# Substitutions in a minibinder against a winged helix-turn-helix regulator

Target, a winged helix-turn-helix transcriptional regulator from Actinomycetes (possibly one domain of it): MDAQALSARLAAIASPQRMRILSMLAGEALHVSELARRVQMSRALLYMHLQRLEEAGYVTGRLELSNDGKALKYFEIVPFDLTIDLATIVAAVRRSEDQQHSEEVQRSEESG

Starting minibinder, 90 residues: HSKRKLTKKEKKELKELYKAFKELKKAIREYFKKYGDLDEETFLYTNKTLKEIDKLIDDIKDDPENVDVDKNYEDAMKLIKKLIKYLKAQ

Computed backbone of the complex, before any changes:
């Protein structure tokens, strides 16, 4: 994971509210109305947080039909294990630098 | 007991509320783009105000015979406009 990807991944969980959402989903998938009740958050804010978590790959949403045919929006955890230390950051920066160098070399070779 | 039907005026008011609420959601998204998150003070005010707006709108939709729809419309519109102004001033 390069530095840009790592930064985006970290930014998505750099929020106490988004951490609470993940905590509530850790044991089970929940539909949005129940999740909003548990985290005591308006539906509009919850959707905006869930969108950020989903874009970063921490949760996934799906529609399910209830027994009466209504579509219910559910969210669940995408399992993850993320360790952050200085070595991880140095490695991510080096991957970004190596990819930039490889792109420069590739561009030079293509023009030949 | 079936809920009563909304009048033509009340249906128009509800449509105007949905339009205003859409603009509020846009203002919140722009705040997120600018700052990355809501700080604690902004979150508490925004969340409380959104819950009040949701309640006012939901009562019009779900229980119109037990609420003053025109008053709920006016109260929700005031809250929406105030919150948009607050968010844009940040």

The site centers on target residues Q40 through R52, a loop and helix, with S15, Q17 and R18 nearby. Nonpolar M41, A44, L45 and M48 lie among arginines R18, R43 and R52. The binder engages it with helix 1, helix 2 and their connecting loop.

Nothing here is measured; every structure and outcome is a prediction. Substituted positions always belong to the binder, and each trial modifies, and is compared with, the running best.

## Trial 1: D37F

Loop residue D37 hydrogen-bonds to target S15 and forms a salt bridge with target R18. Applied to this binder, D37F is predicted to be detrimental to binding. No reliable pose emerges, probably because phenylalanine can replace neither polar interaction. The starting design stays.

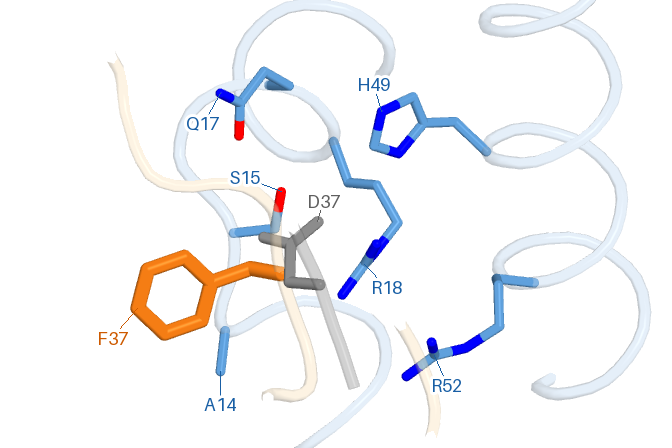
D37F near target S15 and R18, with the old side chain gray, the new one orange and target residues blue. Throughout, dashed lines are the polar contacts of just the one model drawn; some don't hold up in repeat predictions, and the text doesn't count them.

## Trial 2: F43Q/D54W

On helix 2, F43 rests against target Q17, M41 and L45, while D54 grazes target S42 and R43. The model's verdict is greatly impaired binding, and the pair is dropped. Docking becomes uncertain; losing a ring from a hydrophobic patch or adding a bulky indole could be responsible.

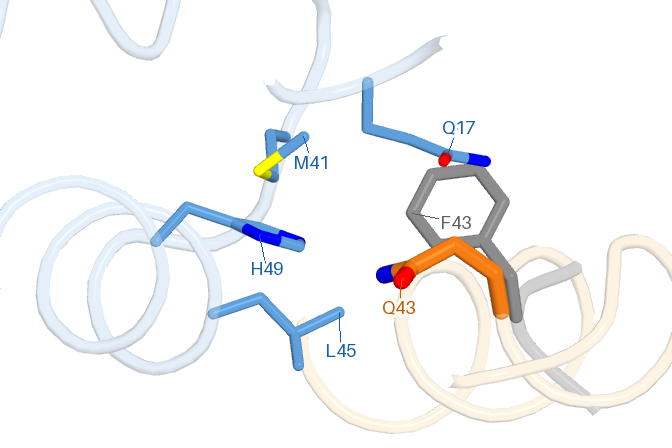
F43Q, overlaid on the earlier pose, with target Q17, M41 and L45.

## Trial 3: F32L/K61R

F32, on helix 1, contacts target M48 and H49; K61, on helix 2, has no lasting partner. This mutant has enhanced predicted binding and becomes the running best. L32 lies against target R52 and hydrogen-bonds to it through the backbone, and binder N47 gains contact with target M41. The smaller leucine may fit better here, though a contribution from R61, still unpartnered, cannot be excluded.

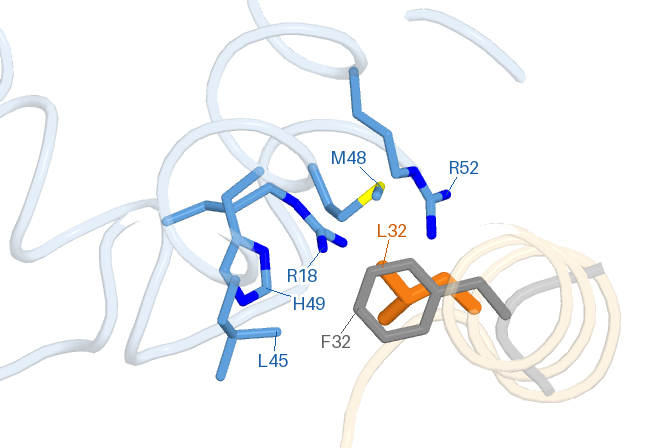
F32L among target M48, H49 and R52.

## Trial 4: I28F/L32I/G36L/F43L

I28, on helix 1, brushes target L45 and M48, and L32 meets target R52. The backbone of loop residue G36 hydrogen-bonds to target R18 and R52, while F43 covers target Q17, M41 and L45. Together, the substitutions are predicted to be very detrimental to binding and are discarded. Without a dependable pose, blame cannot be assigned, though replacing glycine may strain the loop.

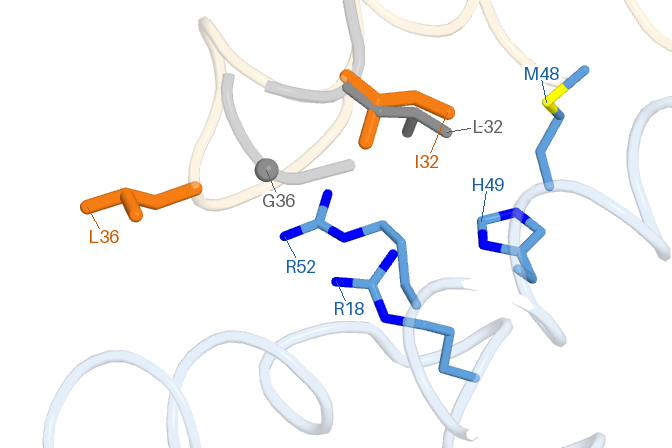
L32I and G36L, superimposed on the earlier pose, near target R18, M48 and R52.

## Trial 5: K25I/L38F/D54E/I60M

K25, on helix 1, touches target M48. Loop residue L38 contacts target L45 and hydrogen-bonds through its backbone to target Q17. D54 skims target S42 and R43; I60, on helix 2, is unengaged. Modelled binding is essentially unaltered, so the running best stands.

I25 and F38 keep the nonpolar contacts, and the longer E54 hydrogen-bonds to the backbone of target R43 and A44. Losing backbone hydrogen bonds from binder positions 32, 36 and 38 may offset that gain.

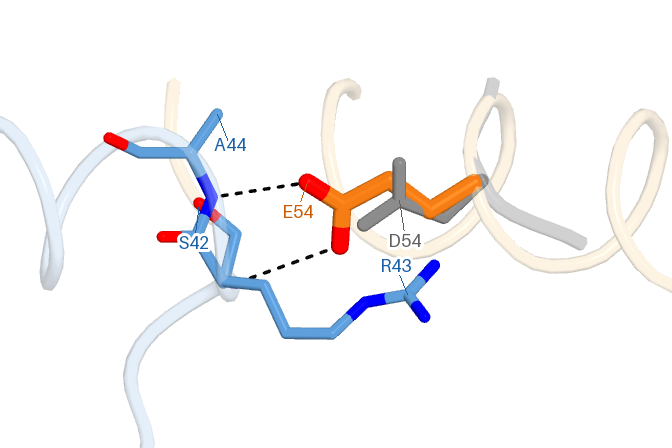
D54E beside target S42, R43 and A44.

## Trial 6: F43Y

F43 sits against target Q17, M41 and L45. The tyrosine mutant shows enhanced predicted binding and is carried forward. Y43 keeps the same partners, while binder K25 gains target A44 and binder L32 gains target M48. The hydroxyl may suit the polar edge of this patch, but it shows no new hydrogen bond, so the contacts only partly explain the gain.

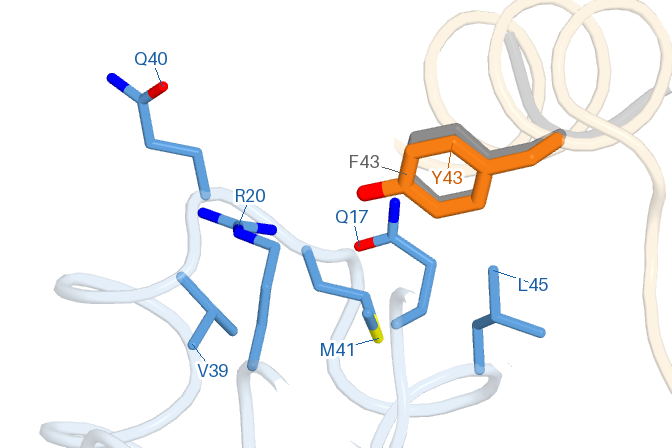
F43Y with target Q17, M41 and L45.

## Trial 7: K33D/L38M/L44N/L50G

K33 on helix 1 and L44 on helix 2 make no stable target contact; L38 touches target L45, and L50, on helix 2, target S42. Applied to this binder, the set is predicted to benefit binding, and it joins the running best.

D33 forms a salt bridge with target R52, M38 retains L45, N44 stays unengaged and G50 only grazes S42. On helix 1, F21, L24 and K25 gain target R43, A44 and Y47, respectively. Binder R29 loses target M48, and D37 loses its salt bridge. Charge reversal near an arginine and less bulk at position 50 are plausible causes, but neither is isolated.

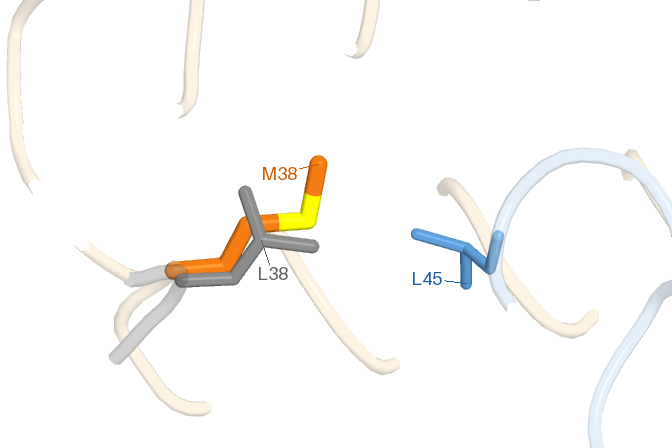
L38M next to target L45.

## Trial 8: I28V

I28 now nestles against target A44, L45 and M48. The model indicates impaired binding for I28V, so isoleucine stays. Valine reaches only M48, and binder Y43 loses target M41. The shorter side chain probably underfills this hydrophobic surface, despite new contacts from binder F21 and R29.

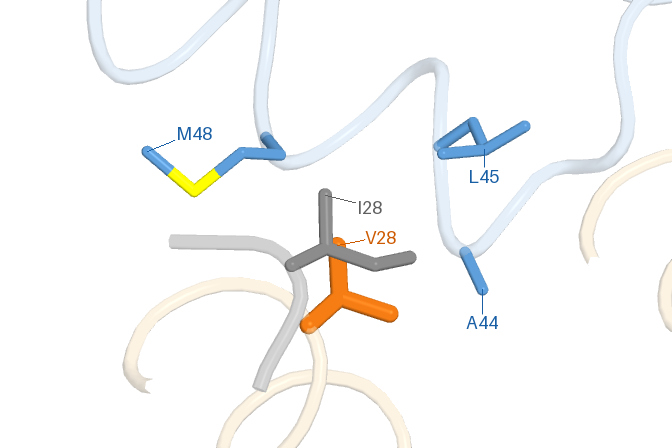
I28V facing target A44, L45 and M48.

## Trial 9: M38L

M38 leans on target L45. In the leucine mutant, predicted binding is preserved, and the running best keeps methionine. L38 makes the same contact, and binder L32 regains its backbone hydrogen bond to target R52. Either hydrophobic residue seems adequate, suggesting that trial 7 owes its gain to its other substitutions.

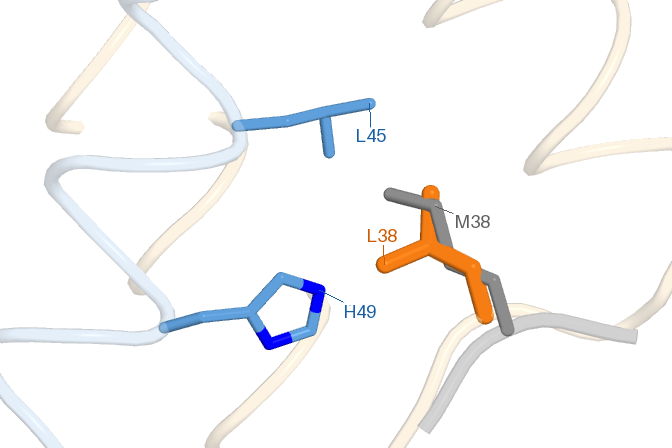
M38L near target L45 and H49.

## Trial 10: N47F/G50S

N47, on helix 2, hydrogen-bonds to the backbone of target Q40 and S42 and contacts target M41 and L45; G50 grazes S42. This pair is predicted to be highly detrimental to binding and is not kept.

S50 hydrogen-bonds to S42, but F47 retains only nonpolar contacts. The pose shifts, with binder K25 losing target A44 and M48, and I28 losing L45. The asparagine amide may be what holds the binder in register.

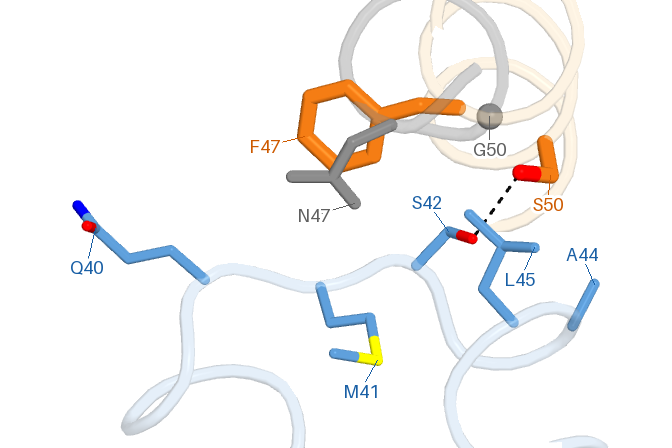
N47F and G50S along target Q40, M41 and S42.

## Trial 11: Y43F/N47R

Y43 covers target Q17, M41 and L45, and N47 bonds to the target backbone at Q40 and S42. Computed binding is severely impaired, and neither substitution is adopted. F43 keeps the ring contacts, but R47 merely rests on Q40 and M41. Arginine is probably too long to reproduce the amide's hydrogen bonds, though the lost hydroxyl may also count.

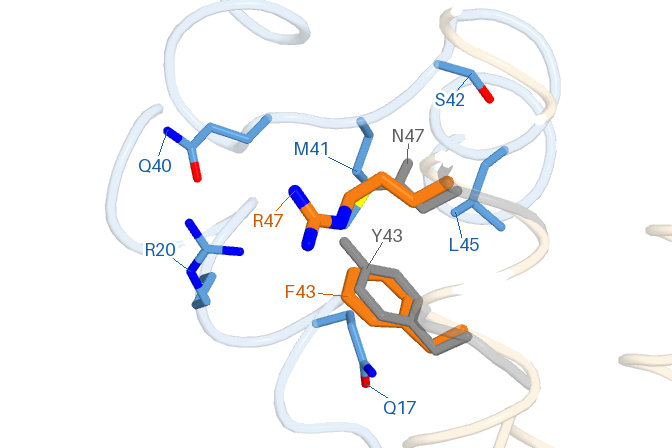
Y43F and N47R near target Q17, Q40, M41 and S42.

## Trial 12: L32F/K51S

L32 contacts target M48, H49 and R52. K51, on helix 2, lies along target Q40, M41 and S42, hydrogen-bonding to the Q40 backbone. The mutant's predicted binding is diminished, leaving the running best unchanged.

F32 loses H49 but gains a backbone bond to R52, and S51 only brushes S42. Binder K25, I28 and G36 also lose contacts. Serine's short reach and the returning ring could both contribute.

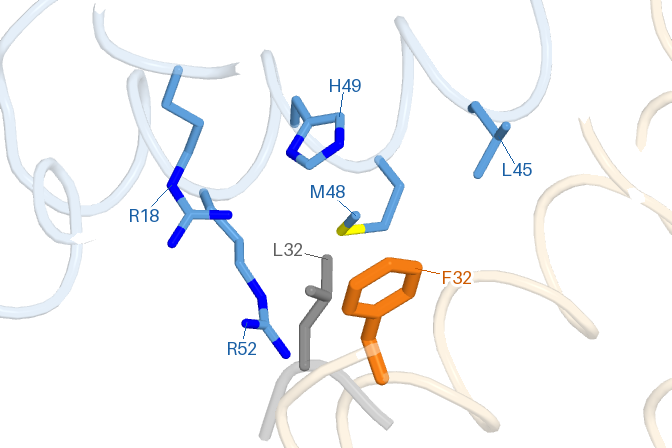
L32F beside target M48, H49 and R52.

## Trial 13: N47T/D54E

N47 bridges the backbone of target Q40 and S42. D54 now has both a salt bridge with target R43 and a hydrogen bond to its backbone. These substitutions are predicted to be strongly detrimental to binding and are set aside.

T47 bonds only to S42, and E54 reaches the backbone of R43 and A44 without the salt bridge. Binder F21, L24 and K25 lose their gains from trial 7. Since E54 is tolerated in trial 5, the shorter threonine is the likelier cause.

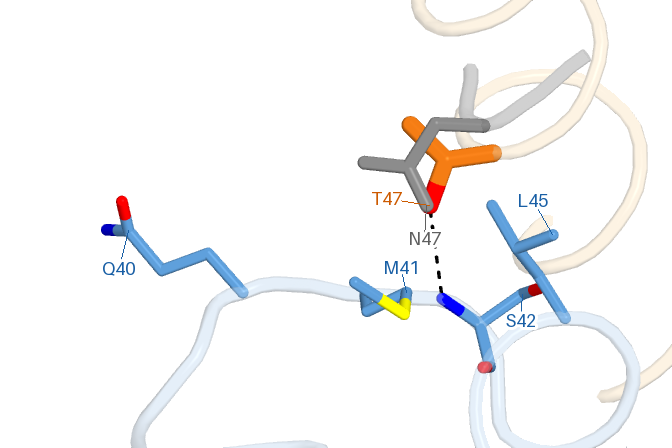
N47T with target Q40, M41, S42 and L45.

## Trial 14: K25A/D33S

K25 stretches across target A44, Y47 and M48, and D33 pairs with target R52. The model reports impaired binding, so both originals remain. Neither new residue holds a target contact, and binder I28, L32 and G36 lose contacts too. The missing lysine chain, salt bridge or both apparently outweigh new hydrogen bonds from binder Y43 and N47.

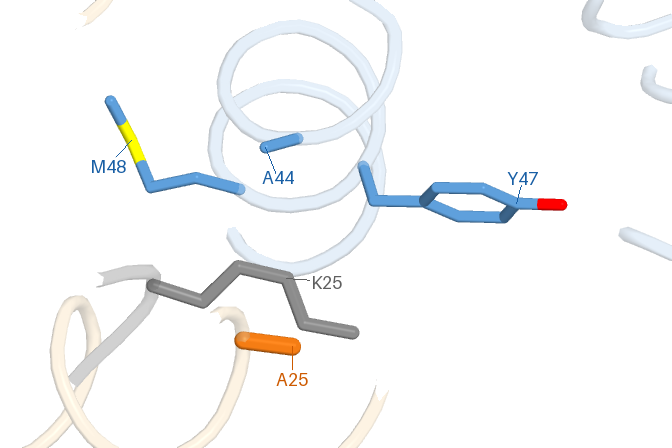
K25A opposite target A44, Y47 and M48.

## Trial 15: I28V/L32P/Y43L/N47L

I28 and L32 share target M48, Y43 and N47 share target M41 and L45, and N47 also bonds to the target backbone. This mutant has greatly diminished predicted binding and is rejected. No convincing pose results. Proline may distort helix 1, while the other substitutions remove nonpolar bulk and hydrogen bonds.

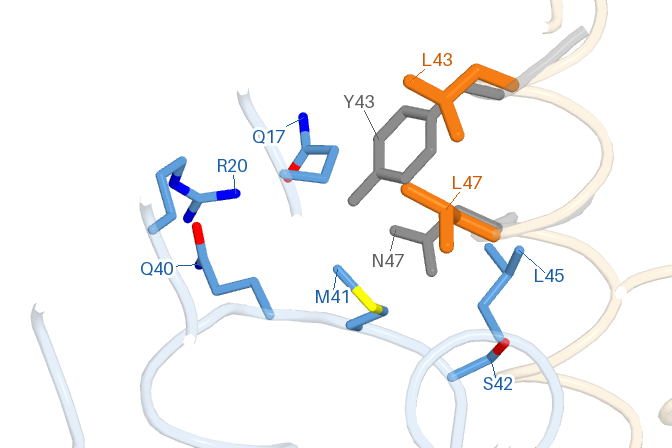
Y43L and N47L, placed on the earlier pose, near target Q40, M41, S42 and L45.

## Trial 16: G36H

The G36 backbone hydrogen-bonds to target R18. Applied alone, G36H is predicted to be severely detrimental to binding, so glycine stays. The binder cannot be placed reliably. The loop may need backbone angles that favor glycine, or lack room for a side chain; either fits G36L in trial 4.

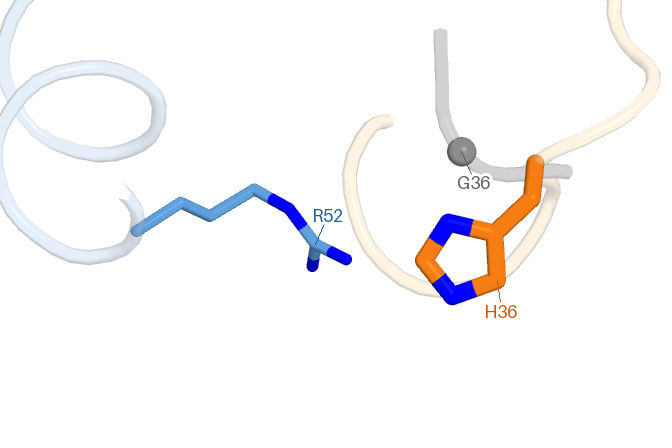
G36H, overlaid on the earlier pose, near target R52.

## Trial 17: E13Q/F21M/E40D/Y43F

E13 on helix 1 and E40 on helix 2 have no persistent target partners. F21 contacts target R43 and A44, and Y43 covers target Q17, M41 and L45. Modelled binding is about unaltered, and the running best is retained.

Q13 and D40 stay unengaged, M21 only skims A44, and F43 keeps its partners. Binder R29, L32 and D37 recover earlier interactions, perhaps compensating. Phenylalanine's acceptability here points further to N47R in trial 11.

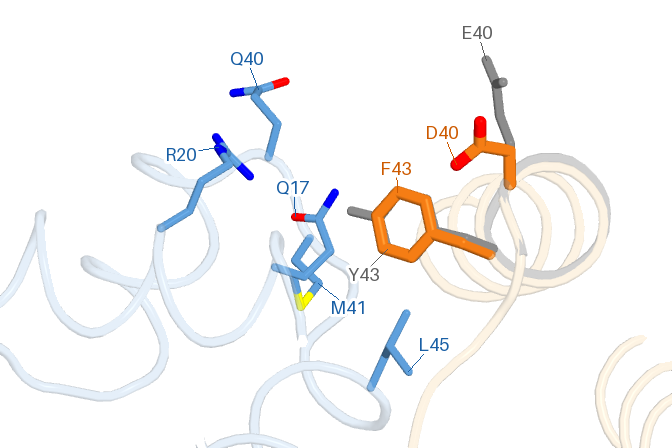
Y43F and E40D with target Q17, R20, M41 and L45.

## Trial 18: G36H/D37G/K51R/D58N

G36, D37 and K51 hydrogen-bond to target R18, S15 and Q40, respectively, and D58, on helix 2, forms a salt bridge with target R43. The mutant's predicted binding is sharply diminished, and it is dropped. No trustworthy pose appears. G36H alone has that effect, so little can be learned about its companions.

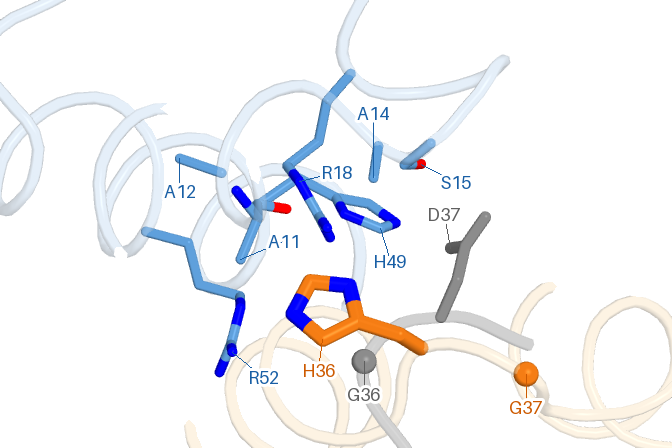
G36H and D37G, superimposed on the earlier pose, near target S15, R18 and R52.

## Trial 19: L32I/N47D/D54N/D58R

L32 meets target M48, H49 and R52, N47 bonds to the target backbone, and D54 and D58 both pair with target R43. The combination is predicted to be very detrimental to binding and is not adopted. The pose is unresolved. Aspartate cannot donate asparagine's side-chain hydrogen bonds, and D54N/D58R probably turns attraction to R43 into repulsion.

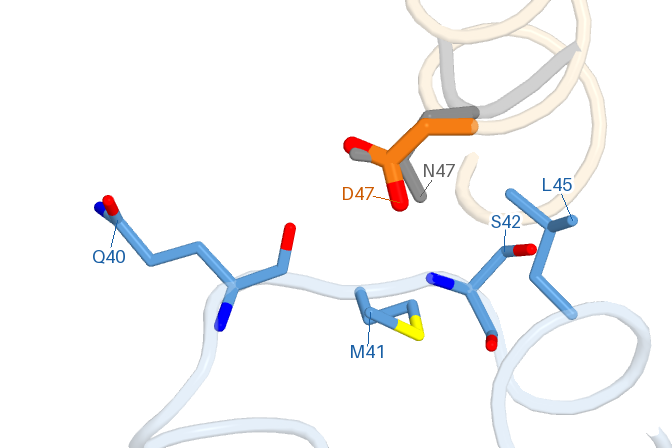
N47D, placed on the earlier pose, beside target Q40, M41 and S42.

## What the target favors

The overall best is the design from trial 7: HSKRKLTKKEKKELKELYKAFKELKKAIREYLDKYGDMDEETYNYTNKTGKEIDKLIDDIRDDPENVDVDKNYEDAMKLIKKLIKYLKAQ

It carries F32L/K33D/L38M/F43Y/L44N/L50G/K61R, with a confidently modelled interface and far better predicted binding than the start.

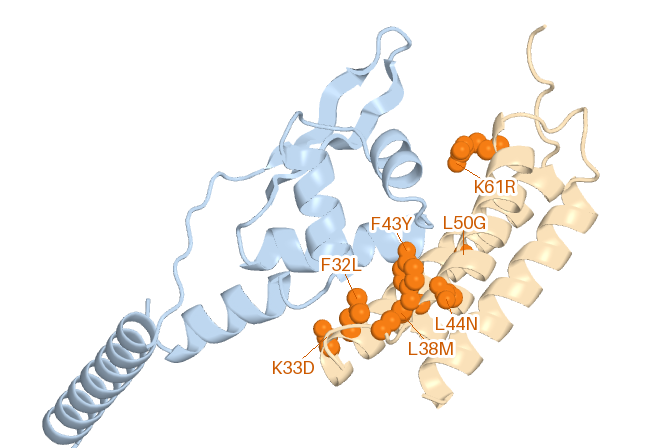
The final complex, target pale blue and binder pale orange, with side chains that differ from the start as orange spheres.

The predictions favor nonpolar coverage of target M41, A44, L45 and M48: isoleucine over valine at binder position 28, probably leucine at 32, methionine or leucine at 38, and an aromatic ring at 43, with tyrosine ahead in the only direct comparison. Long side chains at 25 and 51 appear useful.

They also favor binder N47 against the backbone of target Q40 and S42; every variant replacing it fares far worse, although each carries other substitutions. The loop does best with G36 and D37 facing target R18 and S15. Acidic residues at binder positions 33, 54 and 58 complement target R52 and R43.

The models argue against bulky residues at 36 or 37, shortening I28 and giving up the amide at 47. Extra positive charge near the arginines also looks unwise: binder R61 already lies close to target R43, as binder K3 does to target K70, and relieving those like-charge pairs remains untested.